# Fitting a minibinder to Peptidase E

The surface this binder covers is a stretch of strands, flanked by loops, where hydrophobic side chains lie among charged ones. It belongs to Peptidase E from a Saprospiraceae bacterium, and the sequence used may be just one domain. All structures and outcomes here are model predictions, untested by experiment.

Target: MNLLSFMILFTASLLSGQLLHDFHLSKTEVHYNEENESLEISLHIFIDDLELAMIQSGMENPNFSTSKEHIKADSLLGAYLTHHFSVIVDGQKVVFDFLGKEYGEDLTAFWCYLEGQNITSPKKIKLQNRLLLDLFDDQKNVVAFTSAKKKEFMLFDHKKQEATINL

Starting binder, 71 residues: MKELFGRMIKKSYDDYYVYYFFFVVIDFDKEDYRDYNYSLVLPKSEPNPDKKAEEVLEQLYNEILEEVEKE

The binder's first strand lies against target Phe23 and Phe46, its second crosses Leu25 and Val142, and its third meets Lys27 and Phe153. Each trial alters the current lead, the best design so far, and is compared with it.

## The binder's strands and helix

Problem 1. Binder Lys10, in the first strand, and Glu58, in the helix, make no steady target contact. What do K10G and E58P do?

Solution. They are predicted to destabilize the complex severely, and no reliable pose emerges. Glycine favors strands poorly and proline disrupts helices, so the binder's own fold may suffer.

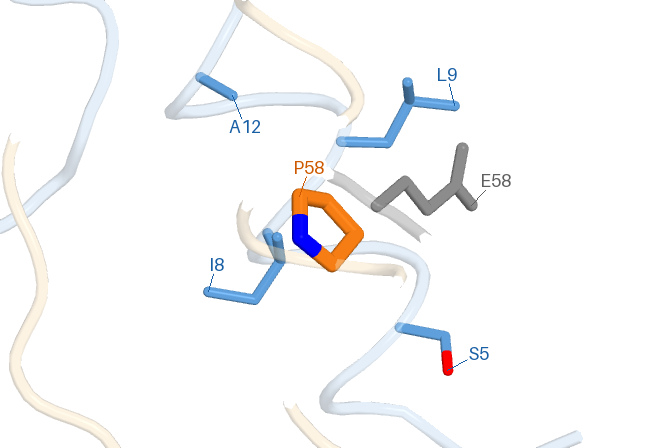
E58P, laid onto the earlier pose near target Ile8 and Leu9, with old side chains gray, new ones orange and target residues blue. These views use one predicted model apiece and draw its polar contacts as dashes; the discussion ignores those that don't recur across predictions.

Problem 2. Binder Tyr20 rests on target Thr108, while Tyr61 grazes target His21. What follows from Y20F and Y61W?

Solution. Predicted stability hardly moves. In a shifted pose, Phe20 packs against target Asp106 and Thr108, and Trp61 only brushes target Gln18. The hydroxyl at position 20 looks dispensable.

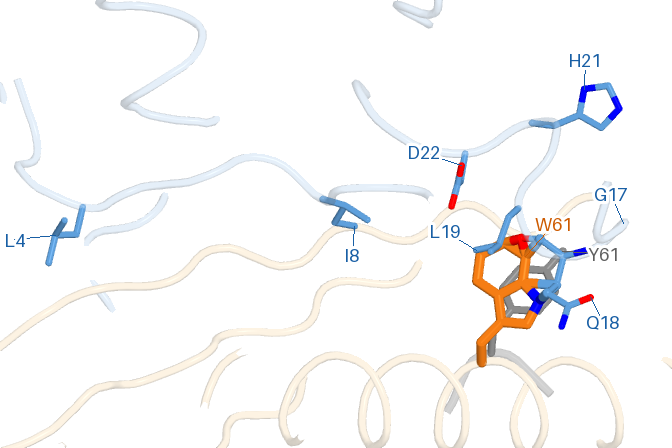
Y61W with target Gln18, Leu19 and His21.

Problem 3. Binder Ile9 packs against target Phe46 and Thr108, and Asp35 forms a salt bridge with target Lys27. How do I9M and D35P fare?

Solution. The complex is predicted to be about as stable as before. The pose shifts, Met9 keeps the same partners, and Pro35 has no steady contact, suggesting that this salt bridge is not essential.

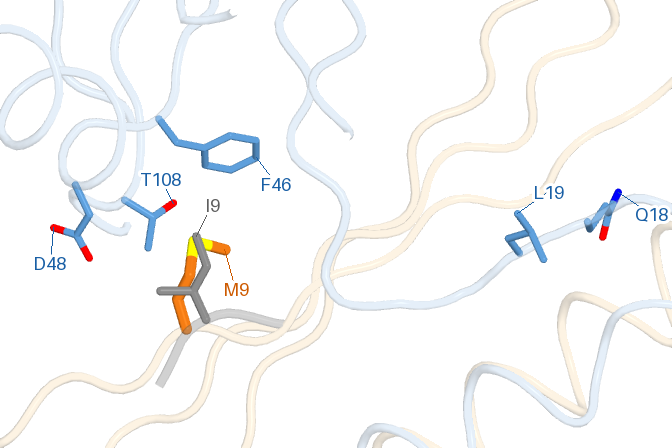
I9M with target Phe46 and Thr108.

Problem 4. Binder Phe5 lies against target Phe23 and Lys140, while Arg7 rests on target Phe46 and pairs with Asp49. What happens with F5I and R7W?

Solution. A large destabilization is predicted, with no dependable pose to inspect. Losing the ring at position 5, losing the charge at 7, or accommodating a bulky tryptophan could each be responsible.

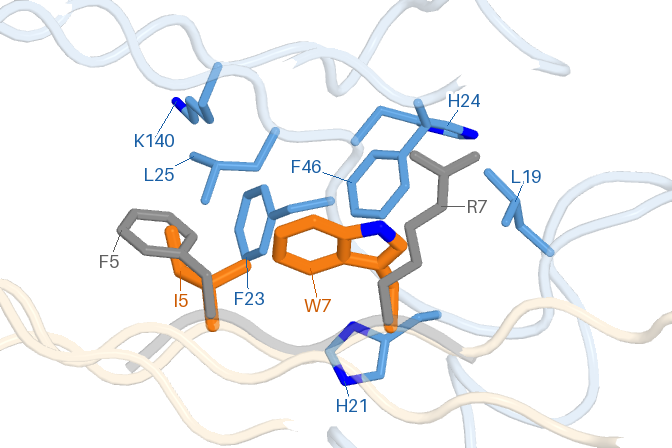
F5I and R7W, laid onto the earlier pose with target Phe23, Phe46 and Lys140.

Problem 5. Binder Phe28, in a loop, packs against target Leu155, and Asp32 skims target Phe153. What do F28H and D32V bring?

Solution. They leave predicted stability roughly level. The pose shifts, and His28 and Val32 only graze those respective partners. Close packing on Leu155 seems to matter little here.

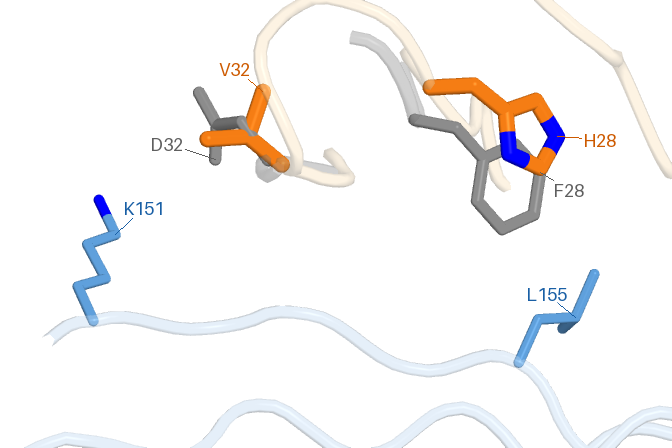
F28H and D32V near target Lys151 and Leu155, with the old binder laid onto the new pose.

Problem 6. Binder Asp35 pairs with target Lys27, and Tyr61 lightly touches target His21. What is the effect of D35L and Y61K?

Solution. This pair is predicted to destabilize the complex, and its pose is uncertain. Trial 3 gave up the same salt bridge without evident cost, so that loss alone is an unlikely explanation.

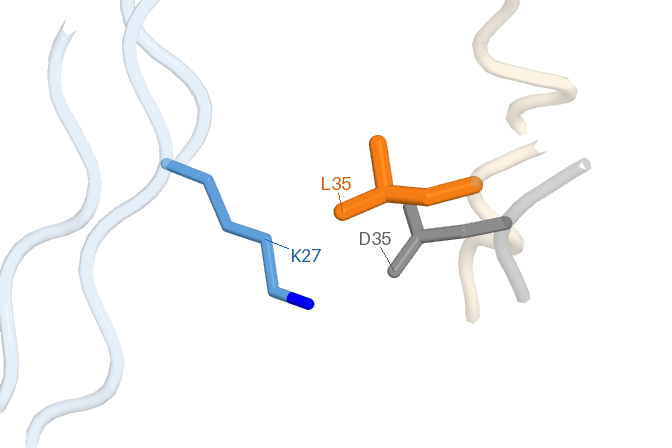
D35L beside target Lys27.

## Along the target's sheet and loops

Problem 7. Binder Phe22 packs against target Phe46 and Thr108, while loop residue Asn48 has no steady partner. How does the complex respond to F22H and N48G?

Solution. The substitutions are predicted to stabilize it, and both enter the current lead. In a shifted pose, His22 keeps the Phe46 packing and hydrogen-bonds to target Asp106 and Thr108. A polar ring plausibly suits this boundary between aromatic and polar surface, though Gly48, still without contacts, could help the loop turn.

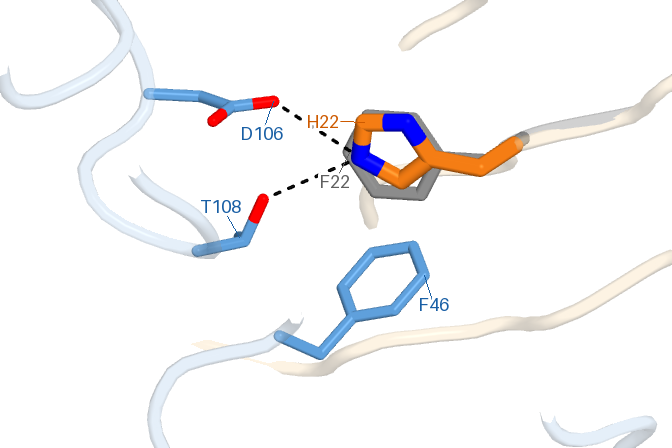
F22H with target Phe46, Asp106 and Thr108, the old binder laid onto the new pose.

Problem 8. Binder Phe5 contacts target Phe23 and Lys140, and helix residue Glu54 brushes target Leu20. What comes of F5Y and E54W?

Solution. No clear change in stability is predicted. Tyr5 keeps both partners and Trp54 finds target Phe10, but the pose shifts and binder Gly6 loses its backbone pairing with target Phe23. Gains and losses may cancel.

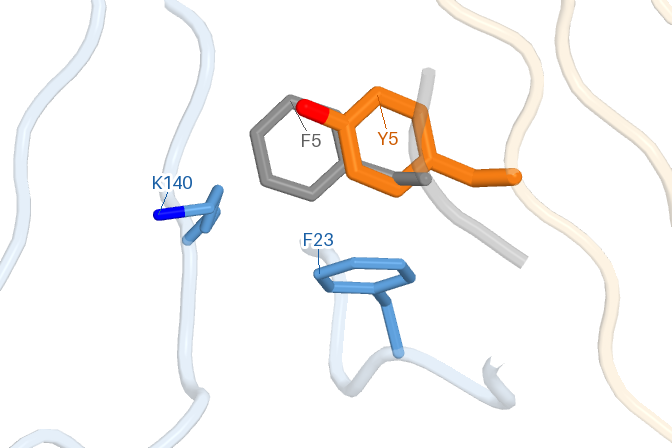
F5Y with target Phe23 and Lys140.

Problem 9. Binder Met8 grazes target Asp22, and Glu58 now packs against target Leu19. What do M8R and E58Q do?

Solution. Together they are predicted to stabilize the complex, and they are carried forward. With the pose shifted, Arg8 forms a salt bridge and a backbone hydrogen bond with Asp22. Gln58 keeps Leu19 and hydrogen-bonds to the backbone of target Gln18 and Leu20. Adding a positive charge and removing a negative one probably suits this acidic loop.

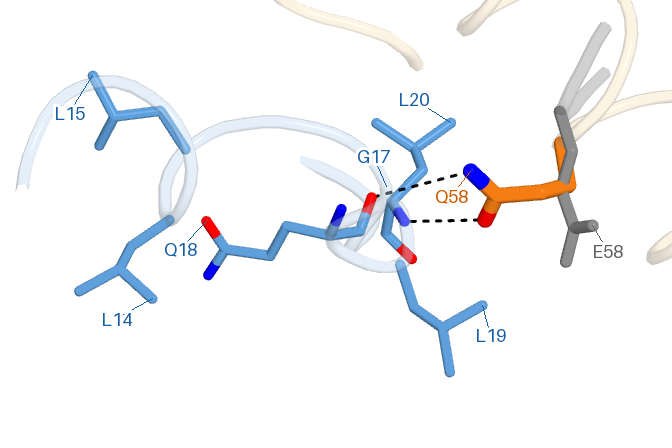
E58Q with target Gln18, Leu19 and Leu20.

Problem 10. Binder Phe5 rests on target Phe23 and Lys140, and Ile26 on target Phe153. What follows from F5Y and I26L?

Solution. The prediction is a more stable complex, which becomes the current lead. Tyr5 adds packing with target Leu25, and Leu26 reaches target Val142 as well as Phe153. Both seem to cover hydrophobic surface more fully. F5Y brought no net gain in trial 8, which points tentatively to Leu26, but its companion and background differed.

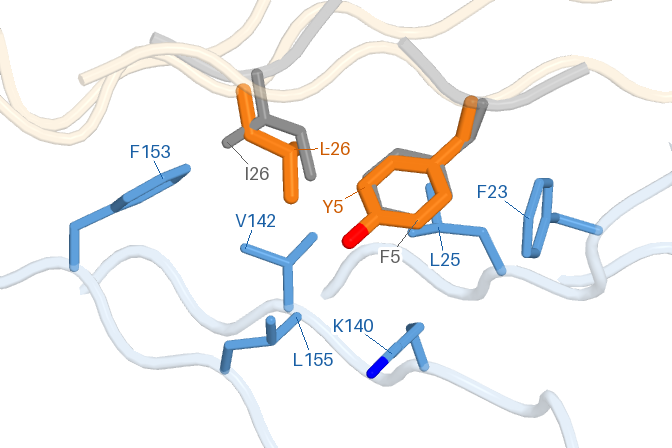
F5Y and I26L with target Phe23, Leu25, Lys140, Val142 and Phe153.

Problem 11. Binder Val24, in the second strand, packs against target Leu25 and Lys27. What does V24T do alone?

Solution. It is predicted to stabilize the complex and is kept. Thr24 still packs on Leu25 and now hydrogen-bonds to Lys27. The gain belongs to this one substitution, probably because threonine keeps valine's strand-friendly branched shape while offering the lysine a hydroxyl.

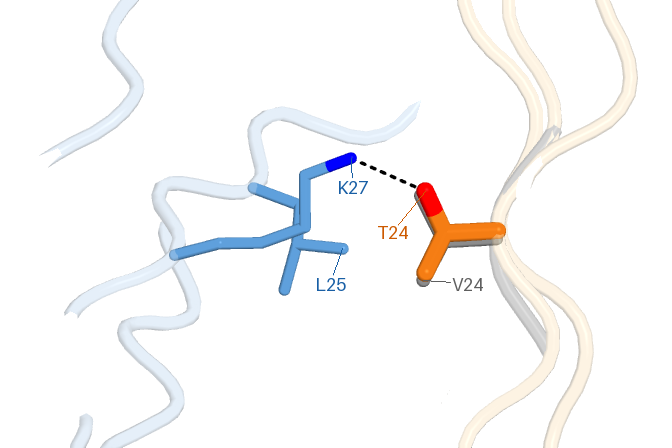
V24T with target Leu25 and Lys27.

Problem 12. Binder Tyr5 covers target Phe23, Leu25 and Lys140, while Leu26 covers target Val142 and Phe153. How do Y5L and L26F fare?

Solution. They are predicted to destabilize the complex sharply. Yet Leu5 keeps the same partners, and Phe26 adds target Leu25 and Lys27. Binder Thr24 loses its packing on Leu25, so the larger ring may crowd its neighbor. Losing the ring at position 5, as in trial 4, may also be costly.

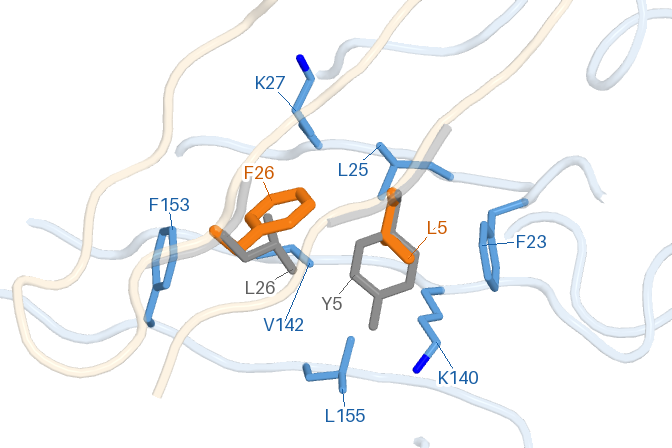
Y5L and L26F with target Phe23, Leu25, Lys27, Val142 and Phe153.

Problem 13. Binder Ile9 lies on target Phe46 and Thr108, and Lys30 makes a backbone hydrogen bond to target Lys151. What about I9L and K30Q?

Solution. Predicted stability is essentially unchanged, as are these contacts. Position 9 appears to accept several medium-sized hydrophobic residues, and a backbone bond need not depend on the side chain.

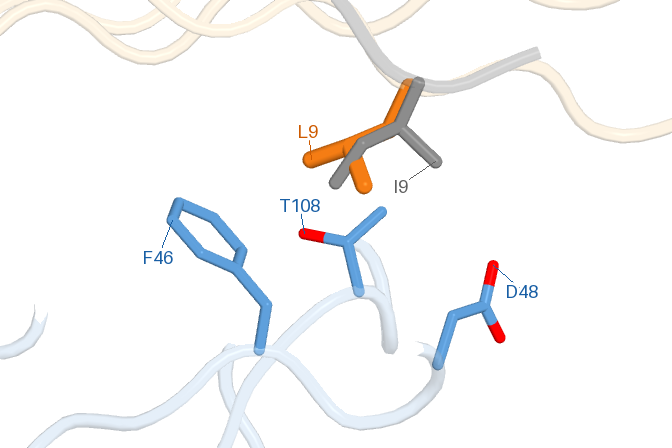
I9L with target Phe46 and Thr108.

## The first strand and its neighbors

Problem 14. Binder Gly6 pairs backbone to backbone with target Phe23, and Lys11 skims target Leu107 and Thr108. What do G6D and K11R bring?

Solution. Stabilization is predicted, and both join the current lead. Asp6 hydrogen-bonds to target His21 and extends the backbone pairing to target Asp22, while Arg11 forms a salt bridge with target Asp48. Binder Leu57, Gln58 and Tyr61 also engage His21. These gains apparently outweigh Asp6 sitting near the like charge of Asp22.

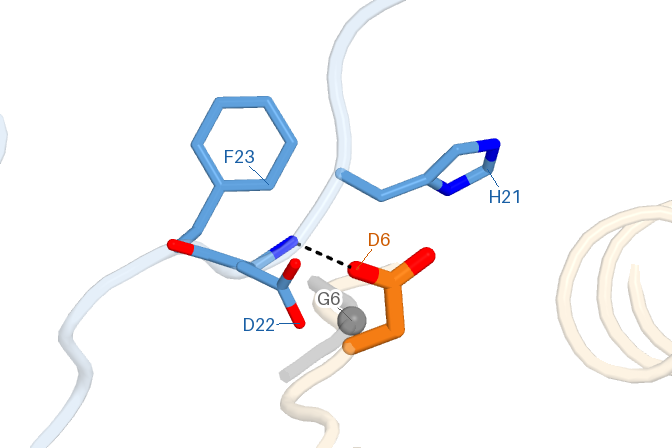
G6D with target His21, Asp22 and Phe23.

Problem 15. Binder Arg8 holds target Asp22 through packing, a salt bridge and a backbone hydrogen bond, and Phe28 contacts target Phe153 and Leu155. What happens with R8I and F28Y?

Solution. The complex is predicted to lose stability. The pose shifts, Ile8 merely brushes target His21 and Asp22, and Tyr28 keeps only Phe153. Leaving Asp22 without its positive partner is a likely cost, though the tyrosine may contribute.

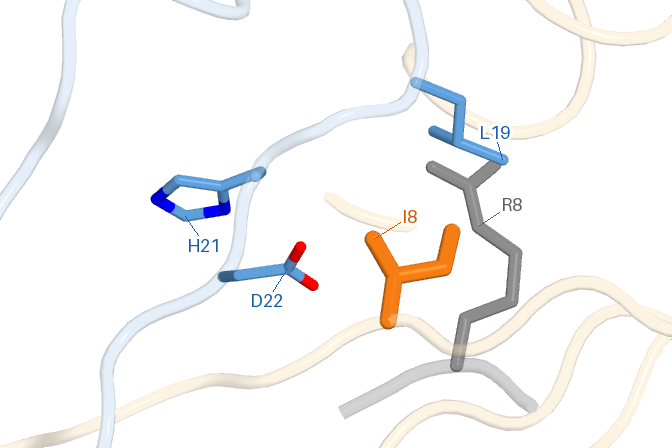
R8I with target His21 and Asp22.

Problem 16. Binder Arg7 packs against target Asp22 and Phe46 and forms a salt bridge with Asp49, while Phe28 touches target Phe153 and Leu155. What is the effect of R7Q and F28Y?

Solution. They are predicted to destabilize the complex. Gln7 packs on target His24 and Phe46 and hydrogen-bonds to Asp49 and the Leu25 backbone, but neutral bonds may not replace a charge pair. Tyr28 again loses Leu155, so the cause remains ambiguous.

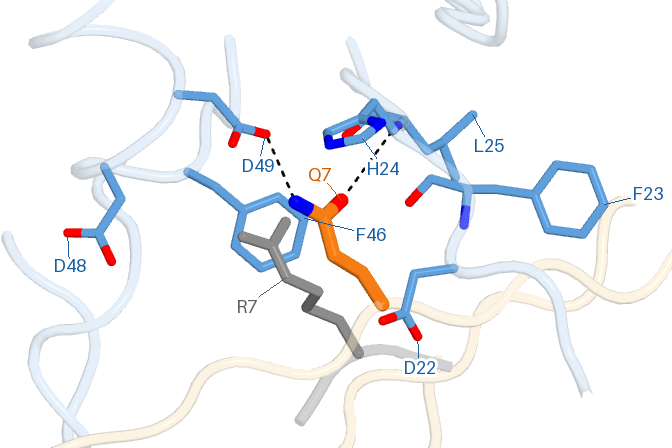
R7Q with target His24, Leu25, Phe46 and Asp49.

Problem 17. Binder His22 rests on target Phe46 and hydrogen-bonds to Asp106 and Thr108. Binder Tyr33 packs against target Lys27 and Phe153 and hydrogen-bonds to Glu29. What follows from H22L and Y33H?

Solution. A less stable complex is predicted. Leu22 packs on Phe46 and Thr108, and His33 on Lys27 and Phe153, but neither keeps the hydrogen bonds. Packing alone seems insufficient at one or both sites.

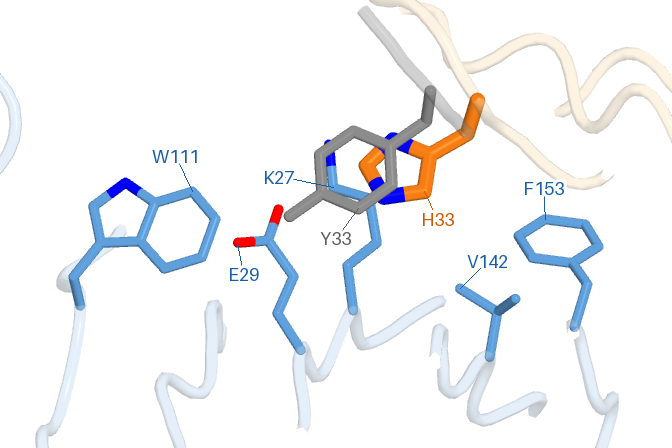
Y33H with target Lys27, Glu29 and Phe153.

Problem 18. Binder Asp6 bonds to target His21 and the backbone of Asp22 and Phe23, while Arg8 pairs with target Asp22. How do D6Y and R8P fare?

Solution. Destabilization is predicted. Tyr6 spreads along the target loop from Leu19 to Phe23, but the binder's helix loses its contacts with His21. Pro8 only packs against Asp22. Lacking both a charge and a backbone NH, it probably fits this strand edge poorly.

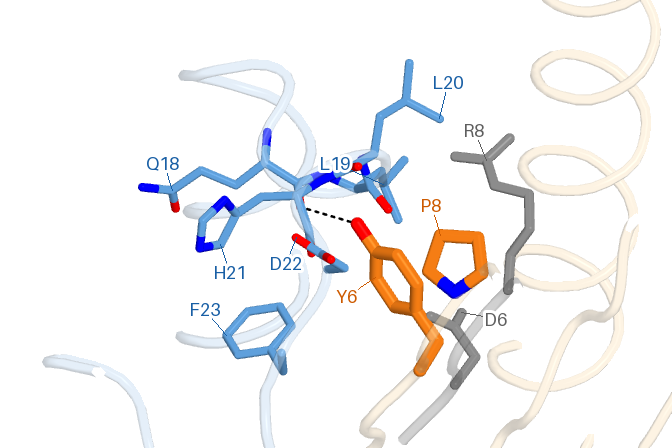
D6Y and R8P with target Leu19, Leu20, His21, Asp22 and Phe23.

Problem 19. Binder Asp6 bonds to target His21, Asp22 and Phe23, and Leu57 packs against His21. What do D6N and L57M do?

Solution. Predicted stability stays about the same. Asn6 bonds to the backbone of His21 and Phe23, Met57 grazes target Leu20 and Asp22, and the helix trades His21 contacts for Leu20. Relief of repulsion from Asp22 may offset the lost bonds.

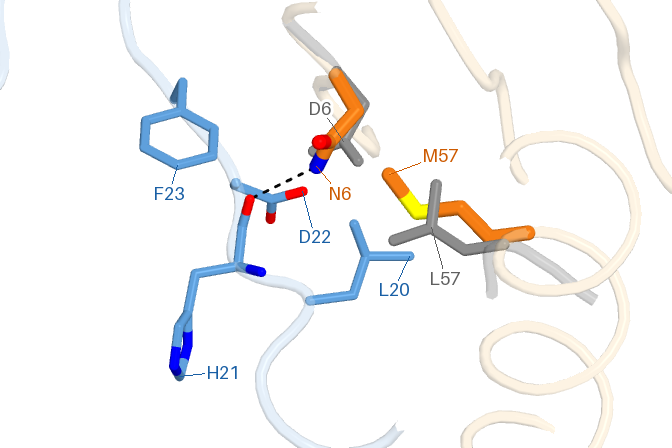
D6N and L57M with target Leu20, His21, Asp22 and Phe23.

## The interface as a whole

The best design comes from trial 14 and carries F5Y, G6D, M8R, K11R, F22H, V24T, I26L, N48G and E58Q. Its interface is modelled with confidence, and its complex is predicted to be far more stable than the starting one.

Final binder: MKELYDRRIKRSYDDYYVYYFHFTVLDFDKEDYRDYNYSLVLPKSEPGPDKKAEEVLQQLYNEILEEVEKE

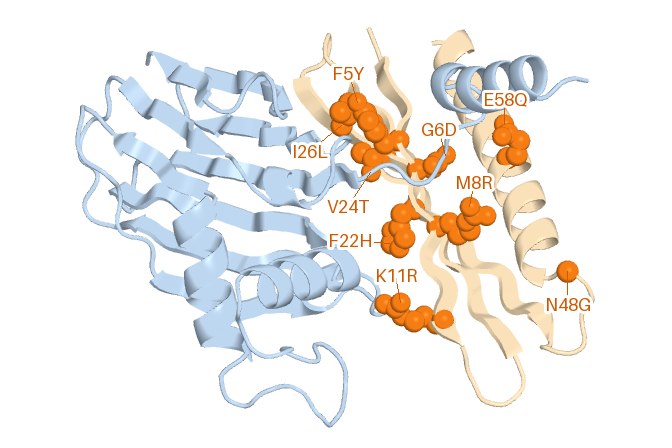
The final complex, with the target pale blue, the binder pale orange and side chains that differ from the start as orange spheres.

The predictions favor a first strand that pairs with the backbone of target Asp22 and Phe23, with arginines at binder positions 7, 8 and 11 facing target Asp49, Asp22 and Asp48. They favor an aromatic ring at 5 over target Phe23, a small polar residue at 6 near His21, a medium hydrophobic residue at 9 over Phe46, and leucine at 26 against Val142 and Phe153.

Where hydrophobic surface meets polar groups, the preferred side chains both pack and hydrogen-bond: binder His22 with target Asp106 and Thr108, Thr24 with Lys27, Tyr33 with Glu29, and Gln58 with His21.

The predictions argue against removing the positive charge at 7 or 8, putting an aliphatic residue at 5, enlarging 26, using tyrosine at 28, and placing proline at 8 or 58. Only V24T was tried alone, so the other preferences rest on paired substitutions.